Fitting a minibinder to a toprim domain surface

A binder for this site on a toprim domain-containing protein from Erysipelotrichales faces a mixed chemical problem. Greasy helical side chains, a strand and charged groups lie close together, and any polar group that loses its water needs a new partner.

The target sequence: MKNNNSRTLHVFESTIDLLSYLTLEKRKDSIFHRDNYLSIDGATLIGKSITNSTLPVALDHFLNKNDIRTIKLHLDNDRAGKDTTKIIYHHLHEQYEIQDCSPKKYKDVNEQLVKTDVKNHQIRIQ

The starting binder, 89 residues long: QKEESFEELNRRIIKKFKKKSKSEEFKDMLDILMNHRVILAPPPEDDDEEEYVRKWLGGGGFNNEEVKKELKEFFKAIKKEFKKFLKEQ

Predicted starting complex, target first:
């Protein structure tokens, strides 16, 4: 699979949020998801100092191997997700365009999907 | 390069589970992943697999015991391969 035309990376706290996002996007436009999608499957709280924090390993590895310009963060709307967003911003804002796309009315992207979809008996993506 | 990228590793595992899966729901989910450029990191080391599967079900999305079993095995496979990937870096 080639990523020739997209320099945009979407980052999610969990695989479920990533899948939920793709389901929501398919409902809007079934044809063109050519961006890059990464689950980091975990969040990190800031301890004593943000300068001692490290970038999630999967994110760092992906960025070192791929030509990315824009990073859209879809992390959870809770303390751990907000801290992880701050860590990523701290390390990357000078090199990348960082957009905080975390859900505002919901705890996470999965909750957004569940509460906007009354049909919960299967995932239907075409 | 001689080494399998993390993305290639993810796709290999997804294909393996799609081929052996007995659940159409699980196959459909894996198809979503295969149709996009997706890279999945494993769950945190201290989470048990039951809680991780529960988080993935998102409060009631999948409530099928067969799907739960297949999800556990899928996440175990991702976790195992991710650990190997980190050691090789």
């Amino acid at each position: 699979m080639k990523n020739n035309n997209s320099r945009t990376l979407h980052v999610f706290e969990s695989t479920i949020d990533l899948l939920s996002y793709l389901t929501l996007e398919k409902r809007k436009d079934s044809i063109f998801h050519r961006d890059n999608y990464l689950s980091i499957d975990g969040a990190t709280l800031i301890g004593k100092s943000i300068t001692n924090s490290t970038l999630p390993v999967a994110l760092d590895h992906f960025l070192n191997k791929n030509d990315i310009r824009t990073i859209k963060l879809h992390l959870d709307n809770d303390r751990a997700g907000k801290d992880t967003t701050k860590i990523i911003y701290h390390h990357l804002h000078e090199q990348y365009e960082i957009q905080d796309c975390s859900p505002k009315k919901y705890k996470d992207v999965n909750e957004q999907l569940v509460k906007t979809d009354v049909k919960n008996h299967q995932i239907r993506i075409q | 390069q001689k080494e399998e990228s993390f993305e290639e590793l993810n796709r290999r595992i997804i294909k393996k589970f799609k081929k052996k899966s007995k659940s159409e729901e699980f196959k459909d989910m894996l198809d979503i992943l295969m149709n996009h450029r997706v890279i999945l990191a494993p769950p945190p080391e201290d989470d048990d697999e039951e809680e991780y599967v529960r988080k993935w079900l998102g409060g009631g999305g999948f409530n099928n015991e067969e799907v739960k079993k297949e999800l556990k095995e899928f996440f175990k496979a991702i976790k195992k391969e991710f650990k190997k990937f980190l050691k090789e870096q």

Every structure and every effect on binding here is a computed judgment of a modelled interface, not a measurement. Each candidate makes swaps in the baseline, the best binder so far.

The first candidate swaps R to Y at position 37 and G to T at position 61. Binder R37, in a loop, lies against target M1, N36 and F62 and hydrogen-bonds to target N66 and the backbone of target Y37; binder G61 has no steady partner. Predicted binding shows a loss relative to the baseline. No reliable pose emerges, perhaps because tyrosine cannot reproduce arginine's flexible polar reach.

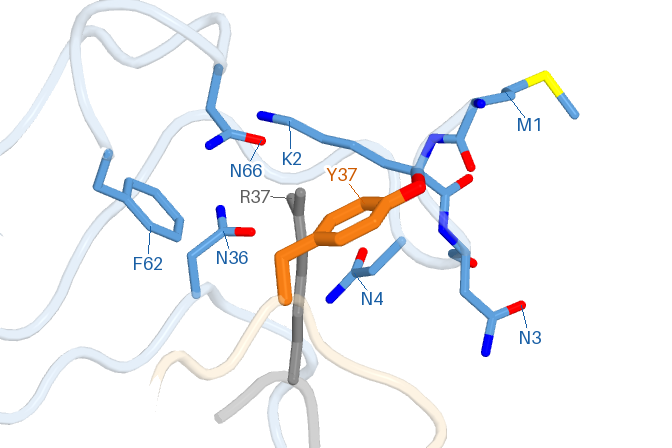
R to Y at position 37, with the old side chain gray, the new one orange and target residues, including N36, F62 and N66, blue. The close-ups each come from a single predicted structure, whose polar contacts are dashed; some don't hold up in repeat predictions, and the text doesn't count them.

Next come I to F at position 32, which touches target L22, and R to A at position 37. The modelled complex is likely looser, and its geometry is uncertain. Alanine cannot supply arginine's side-chain contacts, though the bulkier phenylalanine may also contribute.

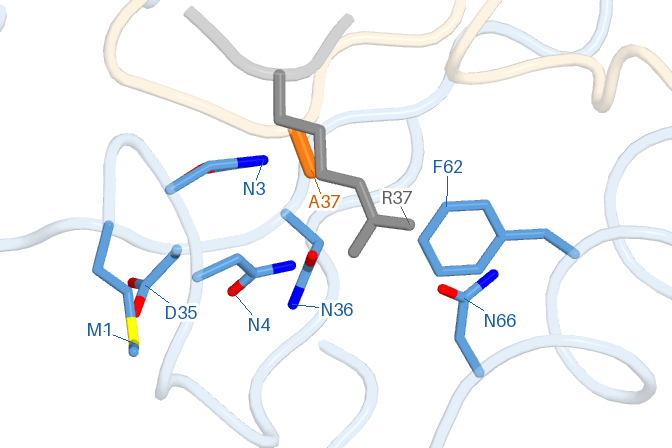
R to A at position 37, with target N36, F62 and N66.

Another candidate swaps N to D at position 35, without a steady contact, and K to A at position 55, which grazes target I16. Predicted affinity is compromised. The binder finds no dependable placement, and the sparse original contacts do not explain why.

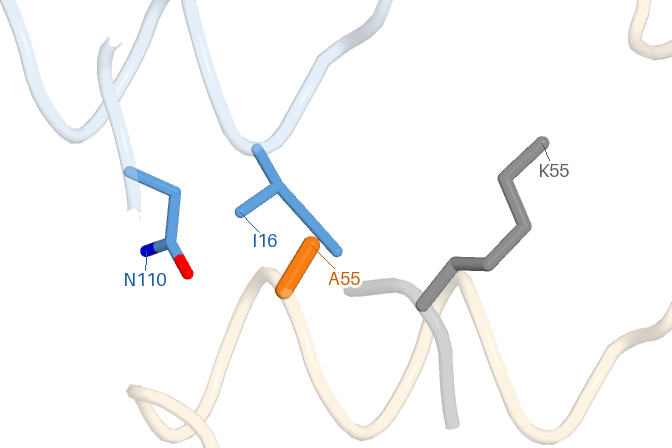
K to A at position 55, overlaid on the earlier pose, with target I16 and N110.

The swap of I to V at position 39 alters a strand residue that bonds through its backbone to target Y37 and S39 and rests on target L38 and F62. The modelled complex holds about as before. Valine keeps all these contacts, probably because it is also branched and suited to strands. The baseline retains isoleucine.

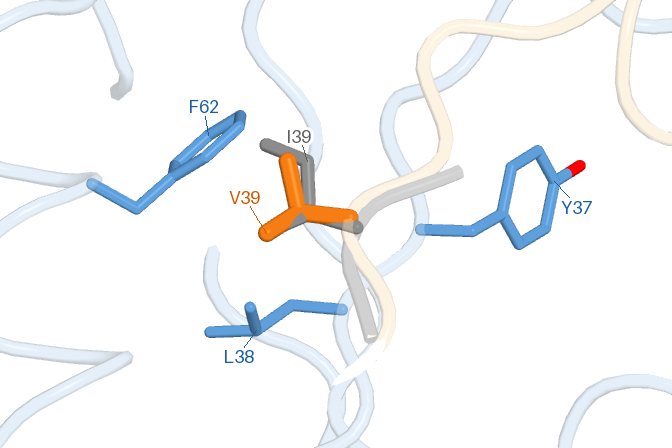
I to V at position 39, with target Y37, L38 and F62.

M to L at position 29 comes with L to T at position 40. The methionine touches target L19, and the original leucine covers target T15 and L18. The binder's predicted hold is weaker, with no settled pose. Smaller, more polar threonine may cover that patch poorly, but neither swap is tested alone.

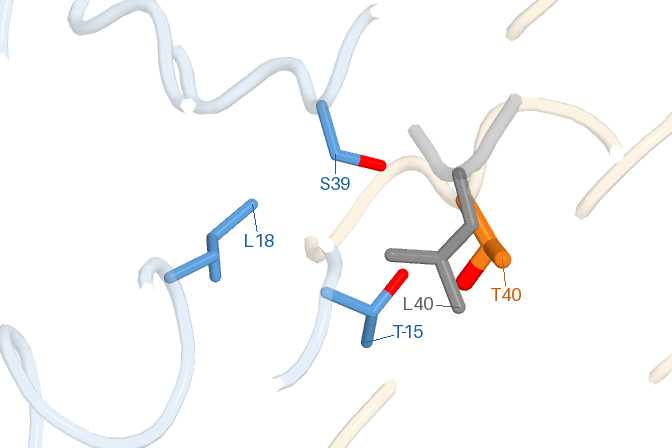
L to T at position 40, with target T15, L18 and S39.

V to F at position 38 enlarges a strand residue nestled against target L18 and Y37. Carrying it, the binder is predicted to be impaired in binding. No trustworthy arrangement appears, and the ring may simply be too large for the space.

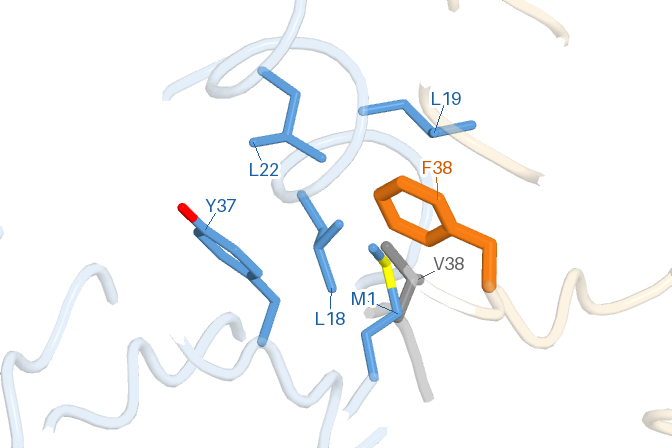
V to F at position 38, with target L18, L22 and Y37.

R to L at position 11, which has no steady partner, accompanies R to H at position 37, beside target F62 and N66. The computed result is a loss in binding. The pose is unresolved; histidine, like tyrosine and alanine, may be unable to replace arginine's contacts.

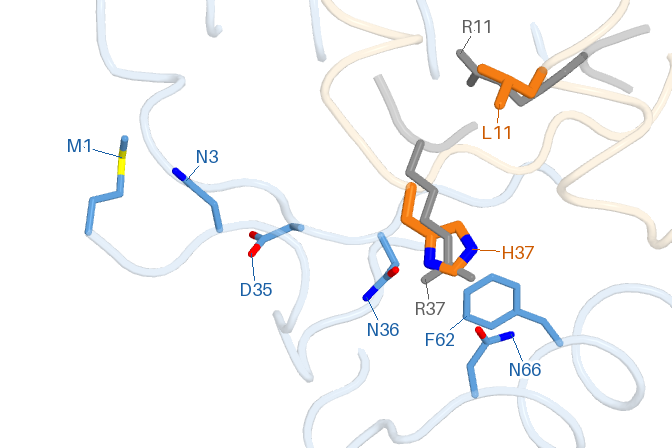
R to H at position 37 and R to L at position 11, with target N36, F62 and N66.

The next pair is L to Y at position 40, over target T15 and L18, and Y to F at position 52, which brushes target T15 and D41. The complex is expected to be looser and cannot be placed reliably. Crowding by the new tyrosine is one possible cause.

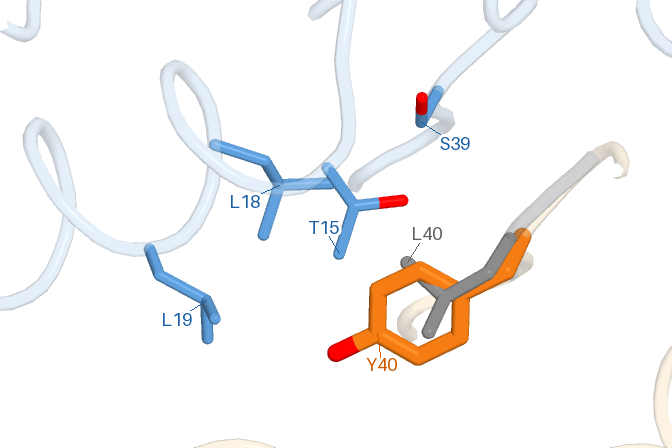
L to Y at position 40, with target T15, L18 and L19.

Y to R at position 52 changes that same lightly engaged helical tyrosine alone. Predicted affinity is improved, and this becomes the baseline. The arginine lies against target I16 and forms salt bridges with target D17, D76 and D108, which probably outweigh repulsion from nearby target K107. Binder V53 and F75 also gain contact with target I16 and T15, respectively.

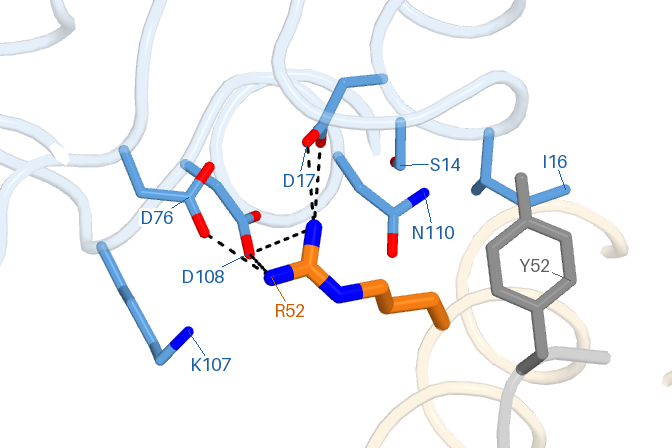
Y to R at position 52, the old binder overlaid on the new pose, with target D17, D76, K107 and D108.

P to A at position 42, skimming target I40 and D41, is paired with F to D at position 85, resting on target H61. The modelled complex weakens greatly and has no clear pose. Replacing a packed ring with a charge could be costly, as could loosening the proline loop.

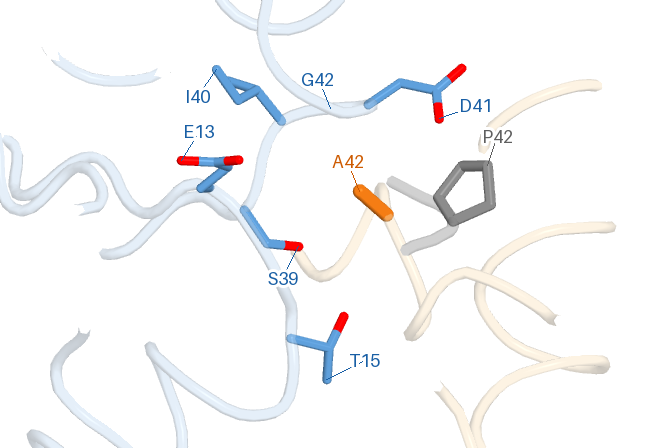
P to A at position 42, with target I40, D41 and G42.

The following candidate swaps K to N at position 55, lightly touching target N110 and V114, and F to I at position 82, lightly touching target D41 and A58. Its predicted hold is weaker and its placement uncertain. Such faint contacts offer little explanation.

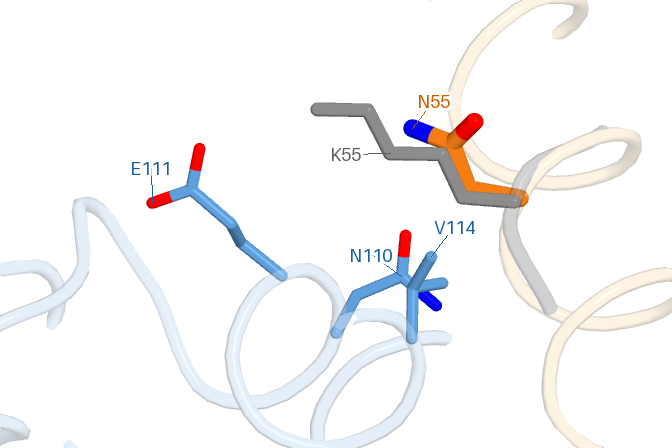
K to N at position 55, with target N110, E111 and V114.

R to W at position 37 and I to L at position 39 both alter residues that meet target F62 and pair with the target strand; the arginine now hydrogen-bonds to target N36 and N66. The binder is predicted to be severely impaired. No convincing pose forms, possibly through lost polar bonds, altered strand packing or both.

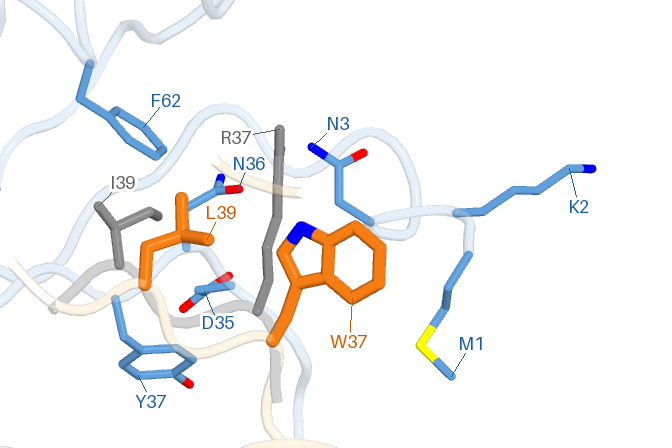
R to W at position 37 and I to L at position 39, with target N36, Y37 and F62.

I to H at position 32, against target L22, is combined with R to Y at position 37, against target N4 and F62. Computed binding shows a large loss, without a defined pose. Histidine may suit a leucine neighbour poorly, and arginine's side-chain bonds are again removed.

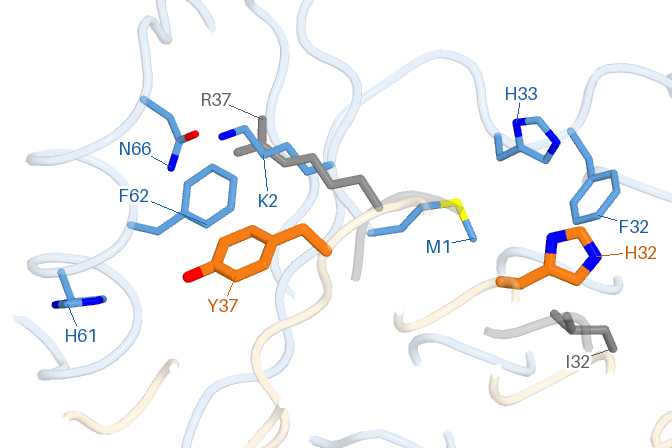
R to Y at position 37 and I to H at position 32, with target F32, F62 and N66.

G to A at position 60 adds a methyl group to a helical residue with no steady contact. The modelled complex is likely no different, so the baseline stays. Alanine grazes target R27, L113 and H121, but binder R52 loses its bridges to target D17 and D76, perhaps cancelling any benefit.

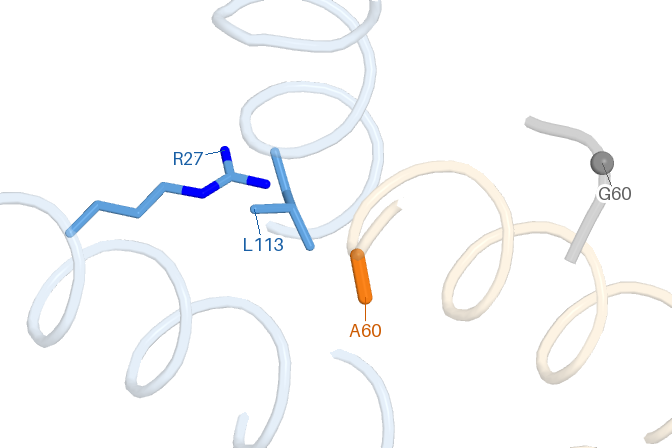
G to A at position 60, the old binder overlaid on the new pose, with target R27 and L113.

P to M at position 42 and P to K at position 44 replace loop prolines, the first skimming target I40 and D41, the second resting on target G42. Predicted affinity is improved, and both swaps enter the baseline. Methionine lies against target D41, which lysine only brushes. Binder E49 gains a hydrogen bond to the backbone of target I16, although binder I32 and L33 lose contacts. A freer loop may let the binder settle differently, but the credit cannot be divided.

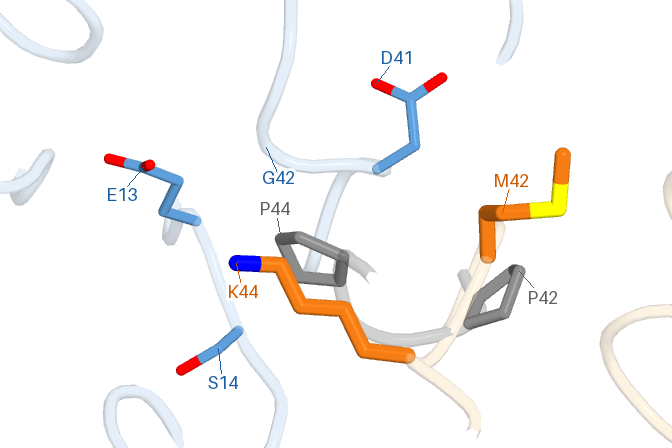
P to M at position 42 and P to K at position 44, with target D41 and G42.

W to F at position 56 is tried with G to A at position 60. The tryptophan touches target I16, L19 and I123 and hydrogen-bonds to target T23; the glycine has no steady partner. The modelled complex strengthens, and both swaps are kept. The pose shifts, seating phenylalanine against target I16, L19, S20 and L113 and restoring contacts for binder I32 and L33, while binder M29 and V38 lose some packing. Since alanine alone is neutral on an earlier baseline, the smaller ring plausibly helps, though the pair may cooperate.

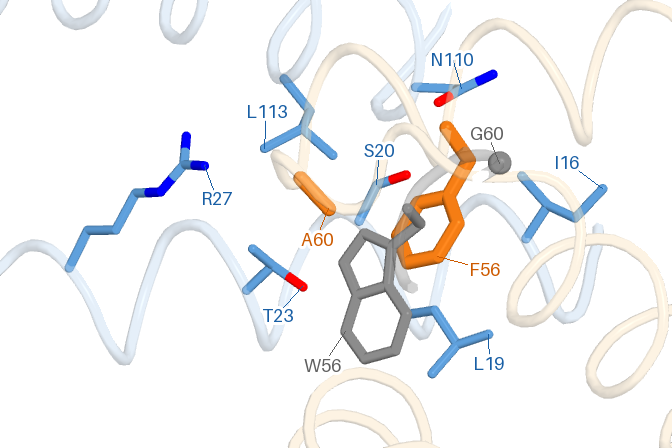
W to F at position 56 and G to A at position 60, with target I16, L19, T23 and L113.

L to E at position 86 puts a charge where leucine touches target V57. The predicted hold is essentially unchanged, and leucine stays. Glutamate sits near the like-charged target D41, a cost perhaps offset as binder F82 and F85 gain contact with target V57 and A58.

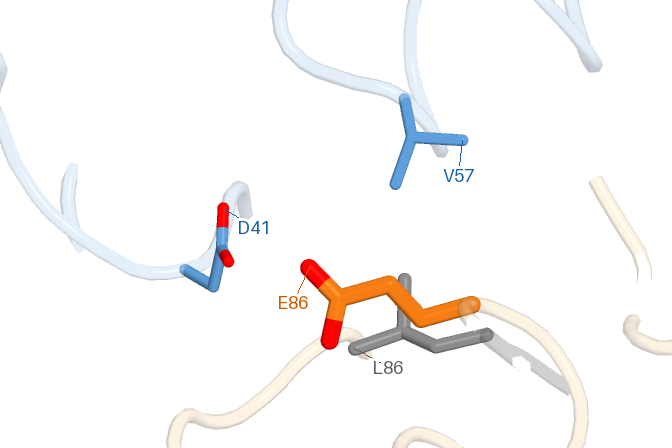
L to E at position 86, with target D41 and V57.

E to Q at position 25 and D to L at position 28 remove helical charges that have no steady target partners. The binder is predicted to be greatly impaired, with no reliable placement. Direct contacts do not account for this.

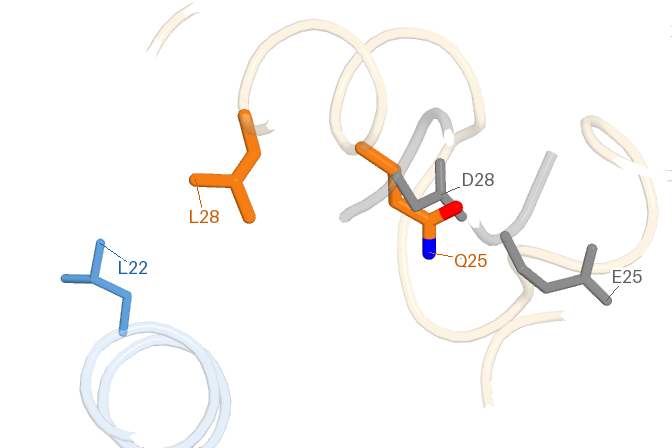
D to L at position 28 and E to Q at position 25, overlaid on the earlier pose, with target L22.

I to W at position 32, against target L22 and K26, joins F to H at position 56, against target I16, L19, S20 and L113. Predicted binding shows a large loss. In a shifted pose, tryptophan adds contacts with target E25 and F32, while histidine hydrogen-bonds to target D108 but keeps only target I16 of the old partners. Binder H36 and R37 also lose packing. Uncovering the greasy patch is a likely cost, though tryptophan's bulk may share the blame.

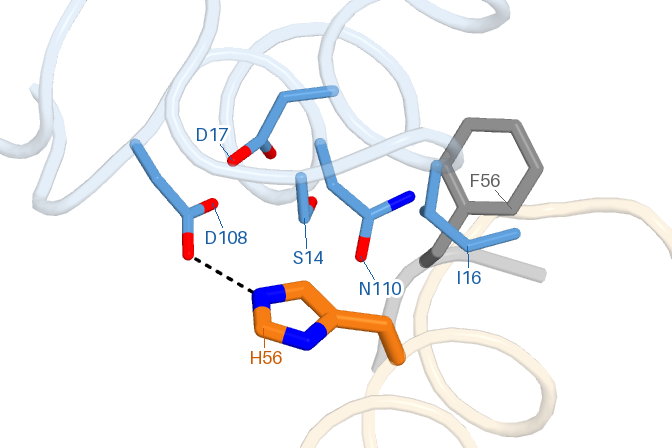
F to H at position 56, the old binder overlaid on the new pose, with target I16 and D108.

The best design carries M42, K44, R52, F56 and A60. It is predicted to bind far better than the start, with a confidently modelled interface.

Its sequence: QKEESFEELNRRIIKKFKKKSKSEEFKDMLDILMNHRVILAMPKEDDDEEERVRKFLGGAGFNNEEVKKELKEFFKAIKKEFKKFLKEQ

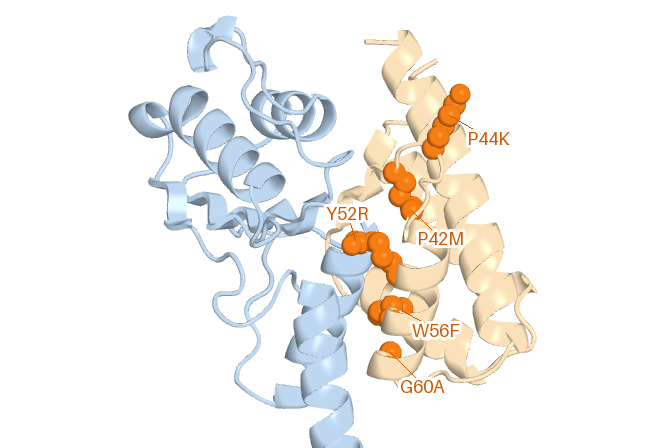
The whole final complex, with the target pale blue, the binder pale orange and side chains that differ from the start as orange spheres.

The predictions favor a binder strand paired with target Y37 and S39, with compact valine at position 38, isoleucine or valine at 39 and leucine at 40. They favor arginine at 52, facing target D17 and D108, and apparently at 37, although every replacement there comes with another swap. Hydrophobic side chains at binder positions 32, 33, 56 and 75 cover the target helix from T15 to L22, with phenylalanine favored at 56 alongside alanine at 60. Methionine and lysine together are preferred to the prolines at 42 and 44.

The predictions disfavor a bulky ring at binder position 38. Less directly, paired swaps argue against histidine at 32 or 56, threonine or tyrosine at 40, aspartate at 85, and removing both acidic residues at 25 and 28.